Engineer: The target is a DUF4019 domain-containing protein from Psychrosphaera: MRTFLYIVALFTALVVNAKQVKAPEASMHWLSIIDNGDYAESWQLADKIFQSQLTIGKWEVALNNARAPLGDVKSRVALGEKAFTSLPGVEDGEYVVLQFKTDFEFKKDAIETLTLTKTDGQWRAIGYFIK

The starting nanobody, numbered sequentially along its chain: QVQLQESGGGLVQPGGSLRLSCTASESISNILIMGWYRQISGKERELVARILIILNRTDYSDSVKGRFTITRDNTKNTVYLQMNSLKRGDTAVYYCNADRLGFNEFEDIWGQGTQVTVSS

Co-folded model of the target and the binder:
């Protein structure tokens, strides 16, 4: 009983004190994975909604086609974010759309748009676009 | 497919004004970015003005800041470009452009273009 209570109390205290990663921080982490060329990893960390729409191989090809011509990121400035409970083509839930003004080596003033959903307390990508 | 229809181009004297309109065939609530590009004869298309619809923020090229204003009317699915103090260097074909909110793919939509000619 004493050992069992210690284990339960330790687990509940750790869970209660665990820091939640906010949407902007999650977005920057996921974008850094893409910036490093780790495209397969970006798919692995994306939400199941995203994974159900694209195979890992199709994502890698799409991302290489979108990013390779642009070169390295030179600067990225957050423009803002907006929360939604409803987006086209998905069930109601918790969503955030974030936009960035990004200069790449070969393209200035690009707009990166990242859509995140919150599942089991974690923000995960469900869409990424560069204009 | 979403279609964009531009109107309002024409011939105008230097210092004059024109208002371009771009109407989407569907609600612009699904549109991420909407804006205007122009193609000056012999050059590549260049950004003129855009609205980040979700954030309700506008962005202008340096060459048109203070002279052009982009606005929207969601009830008419329409974006406007008010062009004031027009110069001969503004002569171009103006294209409406939209990017839709969606999964994992760009949907890059262009209008057919409208000619603006600034000449005395």
């Amino acid at each position: 009983m004493r050992t069992f209570l210690y284990i339960v109390a330790l687990f509940t205290a750790l869970v209660v004190n665990a820091k939640q990663v906010k949407a902007p921080e999650a977005s920057m982490h996921w974008l850094s994975i893409i910036d490093n060329g780790d495209y397969a990893e970006s798919w692995q960390l994306a939400d199941k909604i995203f994974q159900s729409q694209l195979t890992i191989g199709k994502w890698e090809v799409a991302l290489n086609n979108a990013r390779a011509p642009l070169g390295d990121v030179k600067s990225r400035v957050a423009l803002g974010e907006k929360a939604f409970t409803s987006l086209p083509g998905v069930e109601d839930g918790e969503y955030v759309v974030l936009q960035f003004k990004t200069d790449f080596e070969f393209k200035k003033d690009a707009i990166e748009t990242l859509t995140l959903t919150k599942t089991d307390g974690q923000w995960r990508a469900i869409g990424y676009f560069i204009k | 497919q979403v279609q964009l229809q531009e109107s309002g181009g024409g011939l105008v004297q230097p210092g004059g004004s024109l208002r371009l309109s771009c109407t989407a065939s569907e609600s612009i609530s699904n549109i991420l970015i909407m804006g205007w590009y122009r193609q000056i004869s012999g050059k590549e298309r260049e950004l003129v003005a855009r609205i980040l619809i979700i954030l309700n923020r506008t962005d202008y090229s340096d060459s048109v800041k203070g002279r052009f204003t982009i606005t929207r009317d969601n009830t008419k699915n329409t974006v406007y470009l008010q062009m004031n103090s027009l110069k001969r260097g503004d002569t171009a074909v103006y294209y409406c452009n939209a990017d839709r909110l969606g999964f994992n793919e760009f949907e890059d939509i262009w209008g057919q273009g409208t000619q603006v000619t600034v000449s005395s």

Analyst: Every structure and binding outcome here is computed, and none is backed by experiment.

Engineer: The first trial is N30F in the binder's CDR1, where Asn30 rests against target Pro88. What happens?

Analyst: Predicted binding is much stronger. Phe30 keeps that contact and reaches target Phe84 and Leu87, so the ring probably covers a hydrophobic patch better than a small amide can. The gain comes despite binder Asp99 losing its salt bridge to target Lys131. This design becomes the reference.

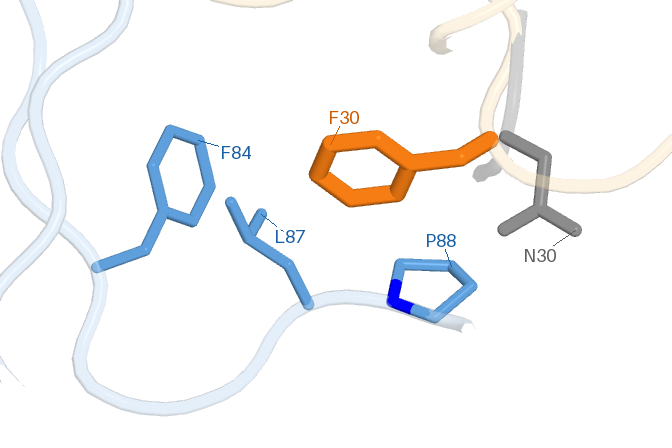
N30F, with the old side chain gray, the new one orange, and target Phe84, Leu87 and Pro88 blue. In every panel, a dashed line is a polar contact in that particular model; only those that persist from model to model count as bonds in the text.

Engineer: What about I54V in CDR2? Ile54 lies against target Lys82 and Val97.

Analyst: It is predicted to impair binding sharply. Val54 touches the same residues, and the Asp99 salt bridge even returns. The contacts don't explain the loss, though valine, a carbon smaller, may fill the space less snugly. Ile54 stays.

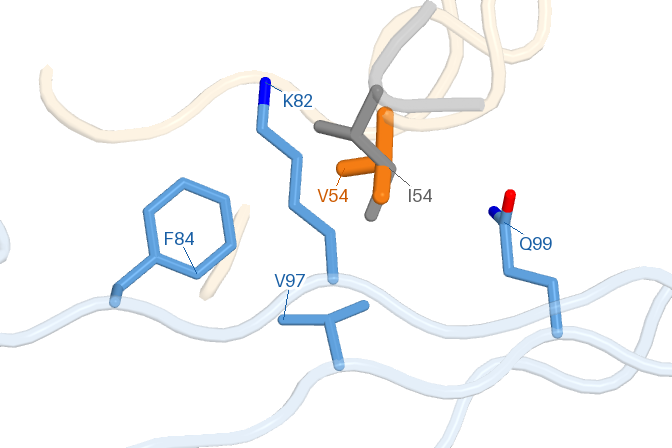
I54V beside target Lys82, Phe84, Val97 and Gln99.

Engineer: Next is N97Y+N104Y+F106L in CDR3. Asn97 hydrogen-bonds to target Lys131, Asn104 meets target Leu54, and Phe106 sits among target Trp59, Ala62, Ala66, Tyr128 and Phe129.

Analyst: Predicted binding is weaker, so the reference holds. Tyr104 hydrogen-bonds to the backbone of target Ile49 and Phe50, but Tyr97 only leans on Lys131, and Leu106 retains just Phe129. Those losses may outweigh the gain, though no single mutation can be blamed.

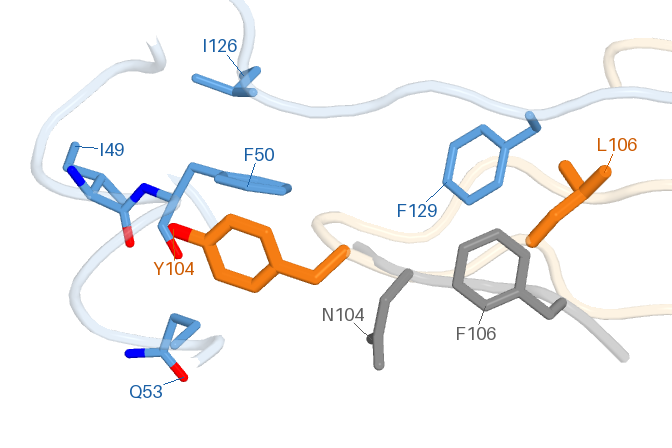
N104Y and F106L near target Ile49, Phe50, Gln53 and Phe129, with the old binder laid onto the new pose.

Engineer: How does L32F fare? Leu32, in CDR1, contacts target Val97 and Phe129.

Analyst: The mutation is predicted to impair binding and is dropped. Phe32 keeps both partners and adds target Thr113, while binder Phe103 loses target Ile126. The ring may be too bulky here, disturbing packing nearby.

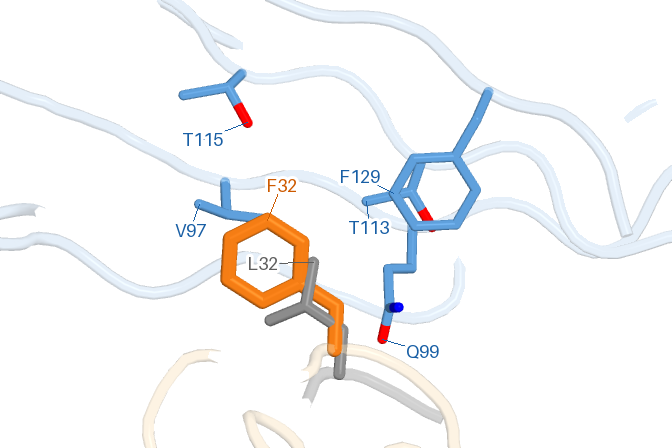
L32F among target Val97, Thr113 and Phe129.

Engineer: And D59W in CDR2, where Asp59 forms a salt bridge with target Lys101?

Analyst: Predicted binding is far weaker. The nanobody adopts a different pose, with its new tryptophan only grazing target Pro88. The charge pair probably helps position the binder, and a large neutral ring cannot replace it. Asp59 remains.

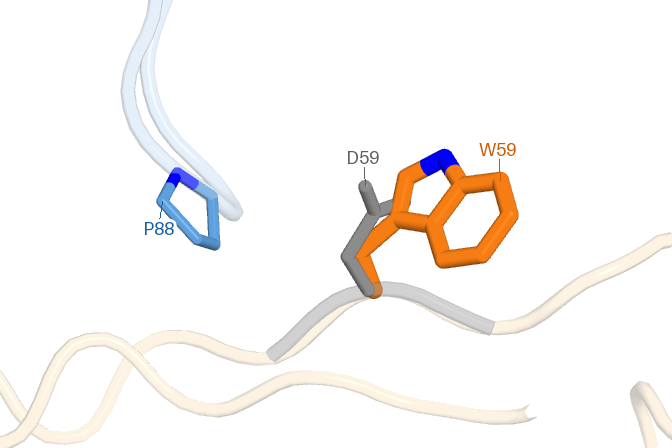
D59W near target Pro88, with the old binder laid onto the new pose.

Engineer: Now F106Q alone, replacing the CDR3 ring that touches target Trp59, Ala62, Ala66, Tyr128 and Phe129.

Analyst: That is predicted to impair binding, and it isn't kept. Gln106 holds on to Phe129 only. The likely cost is leaving the hydrophobic surface around target Trp59 uncovered, with nothing else compensating.

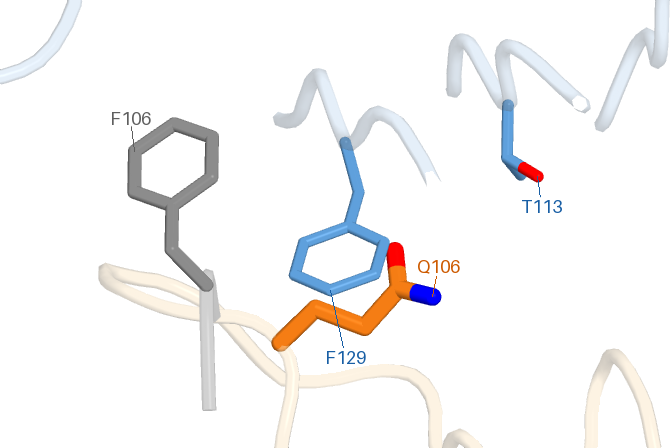
F106Q with target Thr113 and Phe129, the old binder laid onto the new pose.

Engineer: What comes of L52Y+F103V+E105D? Leu52 in CDR2 touches target Ile111. In CDR3, Phe103 contacts target Ile49, Gln53, Val90 and Ile126, while Glu105 brushes Tyr128 and Phe129.

Analyst: Predicted binding is about the same, so the reference stands. The pose shifts: Tyr52 adds target Leu79, Val103 moves to target Pro88 and Gly89, and Asp105 remains peripheral. Gains and losses may cancel, so none of these mutations is shown to be harmless alone.

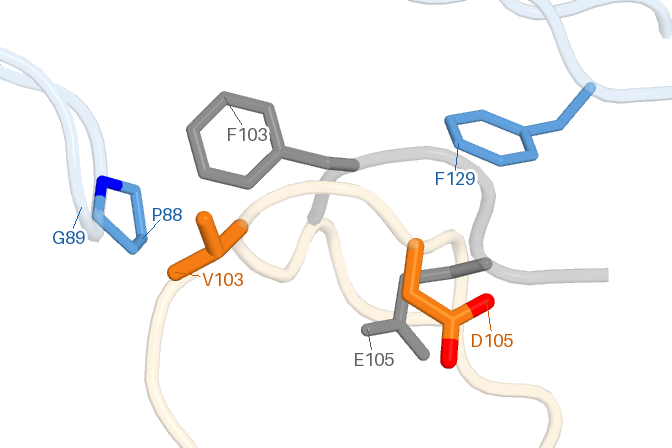
F103V and E105D near target Pro88, Gly89 and Phe129, with the old binder laid onto the new pose.

Engineer: Take R100Q in CDR3. Arg100 makes only glancing contact with target Phe129.

Analyst: Predicted binding comes out weaker. The pose changes, and Gln100 finds no lasting partner on the target. Direct contacts explain little, but the positive charge may help organize the loop. Arg100 is retained.

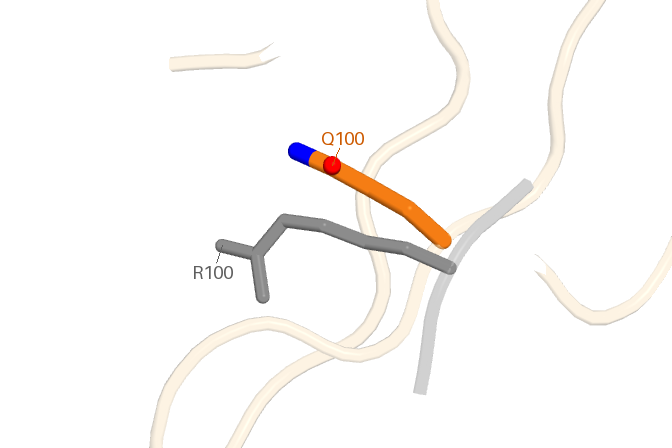
R100Q, with the old binder laid onto the new pose and no target residue close enough to draw.

Engineer: Then E105F, also in CDR3, where Glu105 skims target Tyr128 and Phe129?

Analyst: This is predicted to improve binding, and the reference now carries N30F+E105F. Phe105 itself hardly reaches Phe129. Elsewhere, binder Ile54 gains target Gln99 and the Asp99 salt bridge to target Lys131 returns, while some other packing is lost. The benefit may be indirect, or come from removing an acid near an aromatic surface.

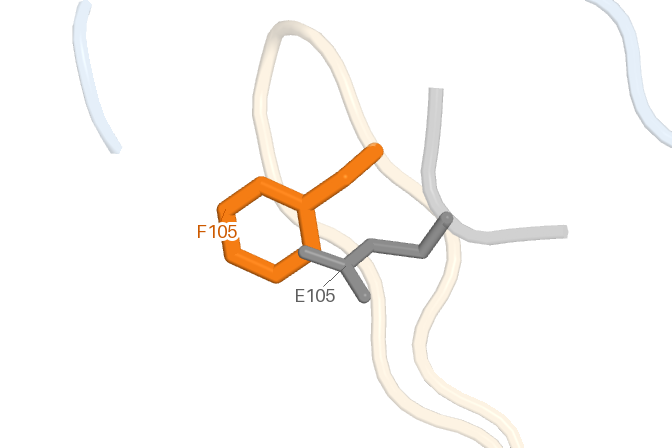
E105F, with the old binder laid onto the new pose and no target residue near enough to show.

Engineer: Next comes L32T+D59N+N104Y. Here Leu32 touches target Thr113, Asp59 pairs with target Lys101, and Asn104 just reaches target Gln53.

Analyst: Together they are predicted to impair binding, and none carries forward. Thr32 keeps Thr113. Tyr104 settles against target Phe50, Gln53 and Leu54 and makes a backbone hydrogen bond with Ile126. Neutral Asn59, however, loses the salt bridge. That is a plausible cause given D59W, although this trial doesn't isolate it.

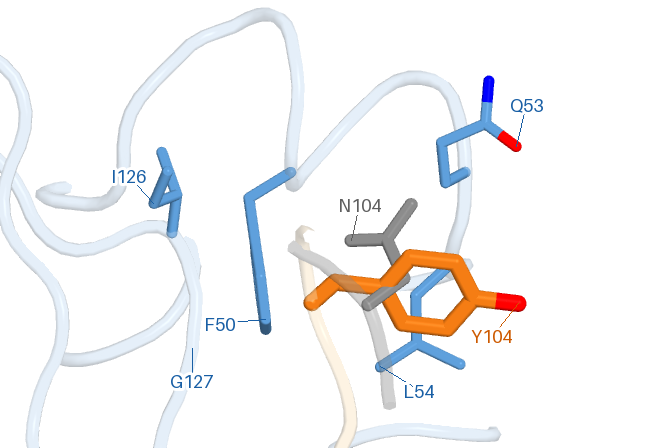
N104Y beside target Phe50, Gln53, Leu54 and Ile126, with the old binder laid onto the new pose.

Engineer: What does I54V do in this reference, where Ile54 contacts target Lys82, Val97 and Gln99?

Analyst: Predicted binding is much weaker here too. Val54 keeps Lys82 but trades Val97 and Gln99 for target Phe84, which binder Phe30 loses. The site seems to need isoleucine's reach, so the reference is unchanged.

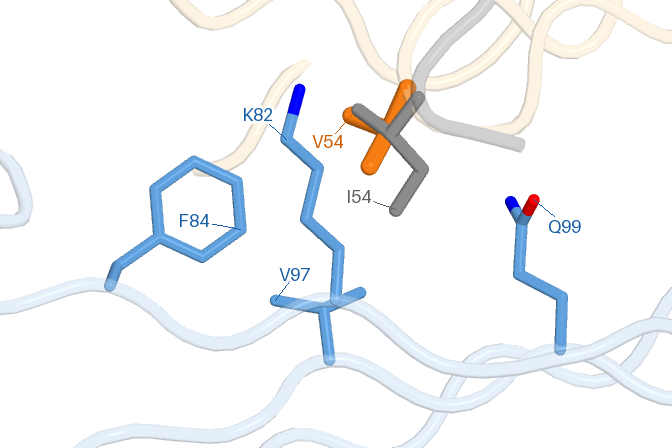
I54V among target Lys82, Phe84, Val97 and Gln99.

Engineer: And L101V? Leu101, in CDR3, lightly touches target Pro88, Val97, Thr115 and Phe129.

Analyst: It is predicted to impair binding severely and is set aside. Val101 rests on target Leu87 instead. Leucine's light contacts may together amount to a close fit that a shorter side chain, branched nearer the backbone, cannot reproduce.

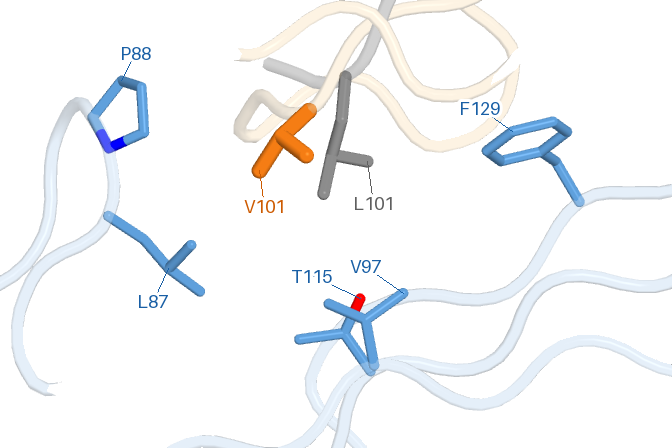
L101V surrounded by target Leu87, Pro88, Val97, Thr115 and Phe129.

Engineer: How about L101K, replacing the same leucine and its light contacts?

Analyst: Again, predicted binding is far weaker. Lys101 of the binder lies against target Leu87, and binder Phe30 loses target Phe84 and Leu87. A charge probably suits these largely nonpolar surroundings poorly. Both shape and hydrophobicity appear to matter, and Leu101 stays.

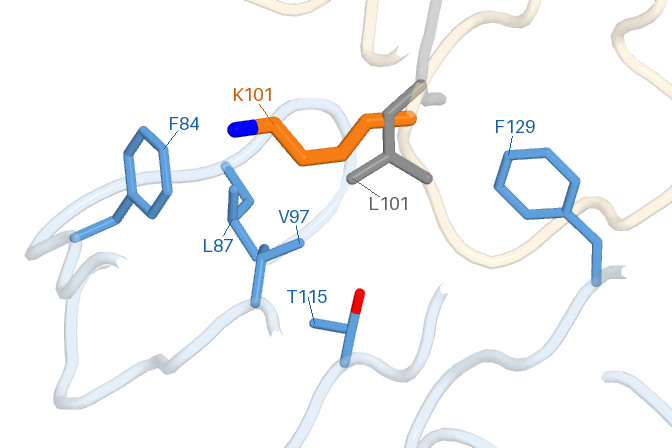
L101K near target Phe84, Leu87, Val97, Thr115 and Phe129.

Engineer: Consider R50M+I54V+N97P. Arg50 in CDR2 hydrogen-bonds to the backbone of target Asp109 and touches Ile111, close to the like-charged Lys101. Ile54 meets target Lys82, Val97 and Gln99, and Asn97 hydrogen-bonds to target Lys131.

Analyst: The combination is predicted to impair binding greatly and is discarded. No reliable pose emerges, so there are no new contacts to describe. Methionine and proline cannot supply the original side-chain hydrogen bonds, but I54V alone is already costly, so their share is unknown.

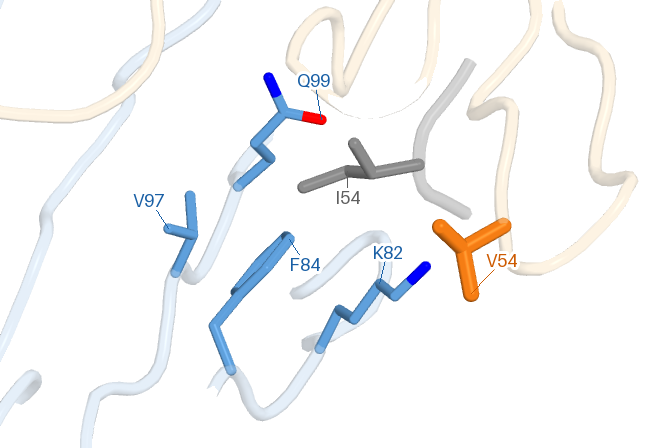
I54V with target Lys82, Phe84, Val97 and Gln99.

Engineer: What of F103S? Phe103 currently lies against target Ile49, Gln53, Gly89 and Val90.

Analyst: Predicted binding is weaker, so Phe103 is kept. Position 103 now makes a backbone hydrogen bond to target Gln53 but gives up the ring's packing. Since valine was tolerated in a combination, the need may be for nonpolar contact more than for a ring specifically.

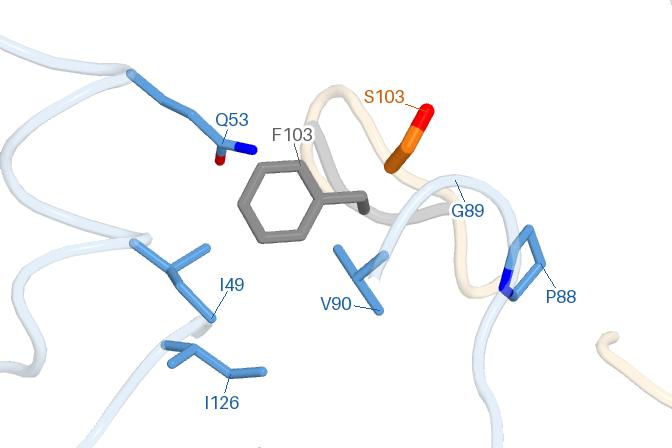
F103S near target Ile49, Gln53, Gly89 and Val90.

Engineer: Now R57L+N104P+F106P. Arg57 in CDR2 touches target Leu79 and hydrogen-bonds to its backbone. Asn104 grazes target Gln53, and Phe106 now rests only on target Phe129.

Analyst: Predicted binding is stronger, making this the reference. Leu57 scarcely touches Leu79, Pro104 fits against target Phe50, Gln53 and Leu54, and Pro106 keeps Phe129. The prolines may stiffen CDR3 in a useful shape. Binder Phe105 lies on target Leu54, Trp59 and Ala62 in this design, perhaps making the ring at 106 dispensable. No mutation can be credited individually.

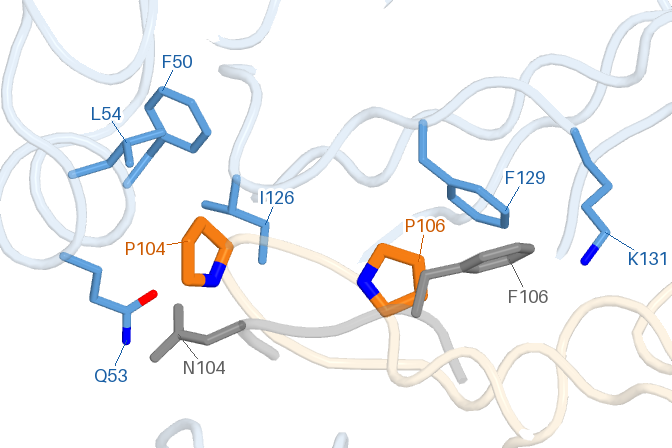
N104P and F106P beside target Phe50, Gln53, Leu54 and Phe129.

Engineer: What does L32I do, with Leu32 against target Thr113 and Phe129?

Analyst: Predicted binding is essentially unchanged, and the reference keeps Leu32. Ile32 touches the same residues, suggesting that a similarly sized aliphatic side chain fits where phenylalanine fits less well.

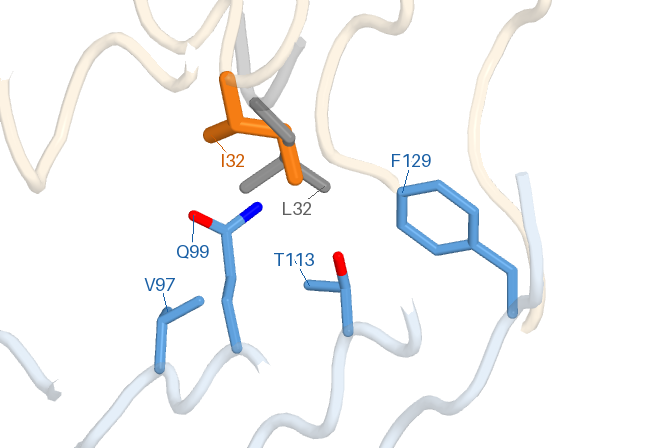
L32I among target Val97, Gln99, Thr113 and Phe129.

Engineer: And R100K, where Arg100 now brushes target Pro88?

Analyst: Predicted binding holds level, so the reference stays. Lys100 has no persistent target contact. Set beside R100Q, this hints that positive charge matters here more than direct contact.

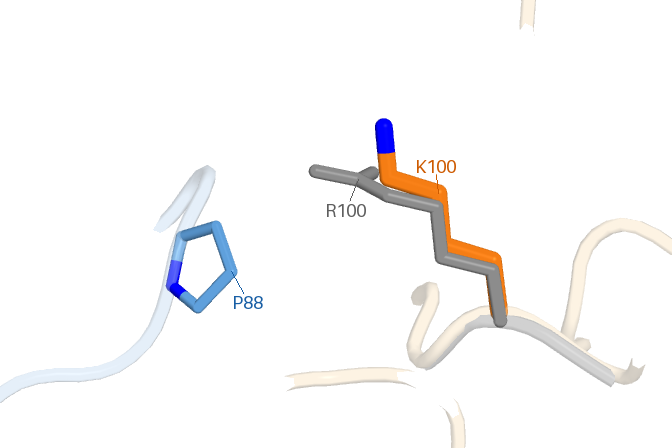
R100K near target Pro88.

Engineer: Which design is best overall?

Analyst: The one with N30F+R57L+N104P+E105F+F106P. Its predicted binding is much stronger than the starting design's, and its interface is modelled with confidence. Its sequence is: QVQLQESGGGLVQPGGSLRLSCTASESISFILIMGWYRQISGKERELVARILIILNLTDYSDSVKGRFTITRDNTKNTVYLQMNSLKRGDTAVYYCNADRLGFPFPEDIWGQGTQVTVSS

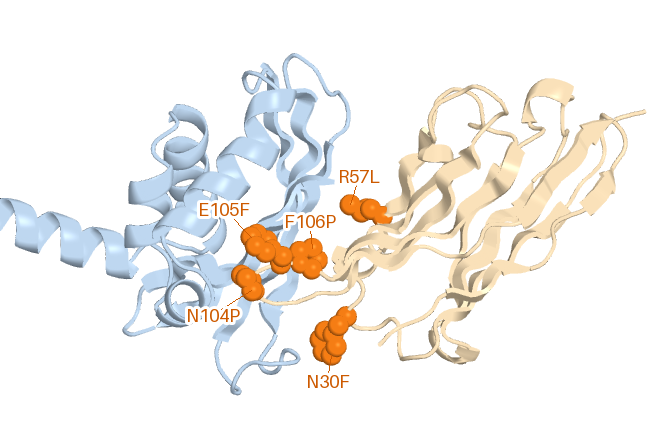
The final complex, with the target pale blue, the binder pale orange, and side chains that differ from the start as orange spheres.

Engineer: So what does this target want from a binder?

Analyst: The predictions favor well-fitted hydrophobic side chains. That means an aromatic ring at binder position 30 against target Phe84, Leu87 and Pro88, isoleucine at 54 against target Lys82 and Val97, and leucine at 101 beside target Leu87. Leucine or isoleucine suits position 32. In CDR3, they favor nonpolar bulk at 103, by target Val90 and Ile126, and phenylalanine at 105, with the flanking prolines supported only in combination with Leu57.

Among polar residues, they favor an acid at binder position 59 for target Lys101 and a positive side chain at 100. The best design also keeps Arg50 bonded to the backbone of target Asp109, and Asn97, Asp99 and Asp108 around target Lys131, though none is tested alone.

They argue against shortening Ile54 or Leu101, placing a ring at 32, removing the charge at 59 or 100, and swapping the hydrophobic residues at 101, 103 or 106 for polar ones. A new hydrogen bond or salt bridge does not by itself signal stronger predicted binding, especially when packing is lost.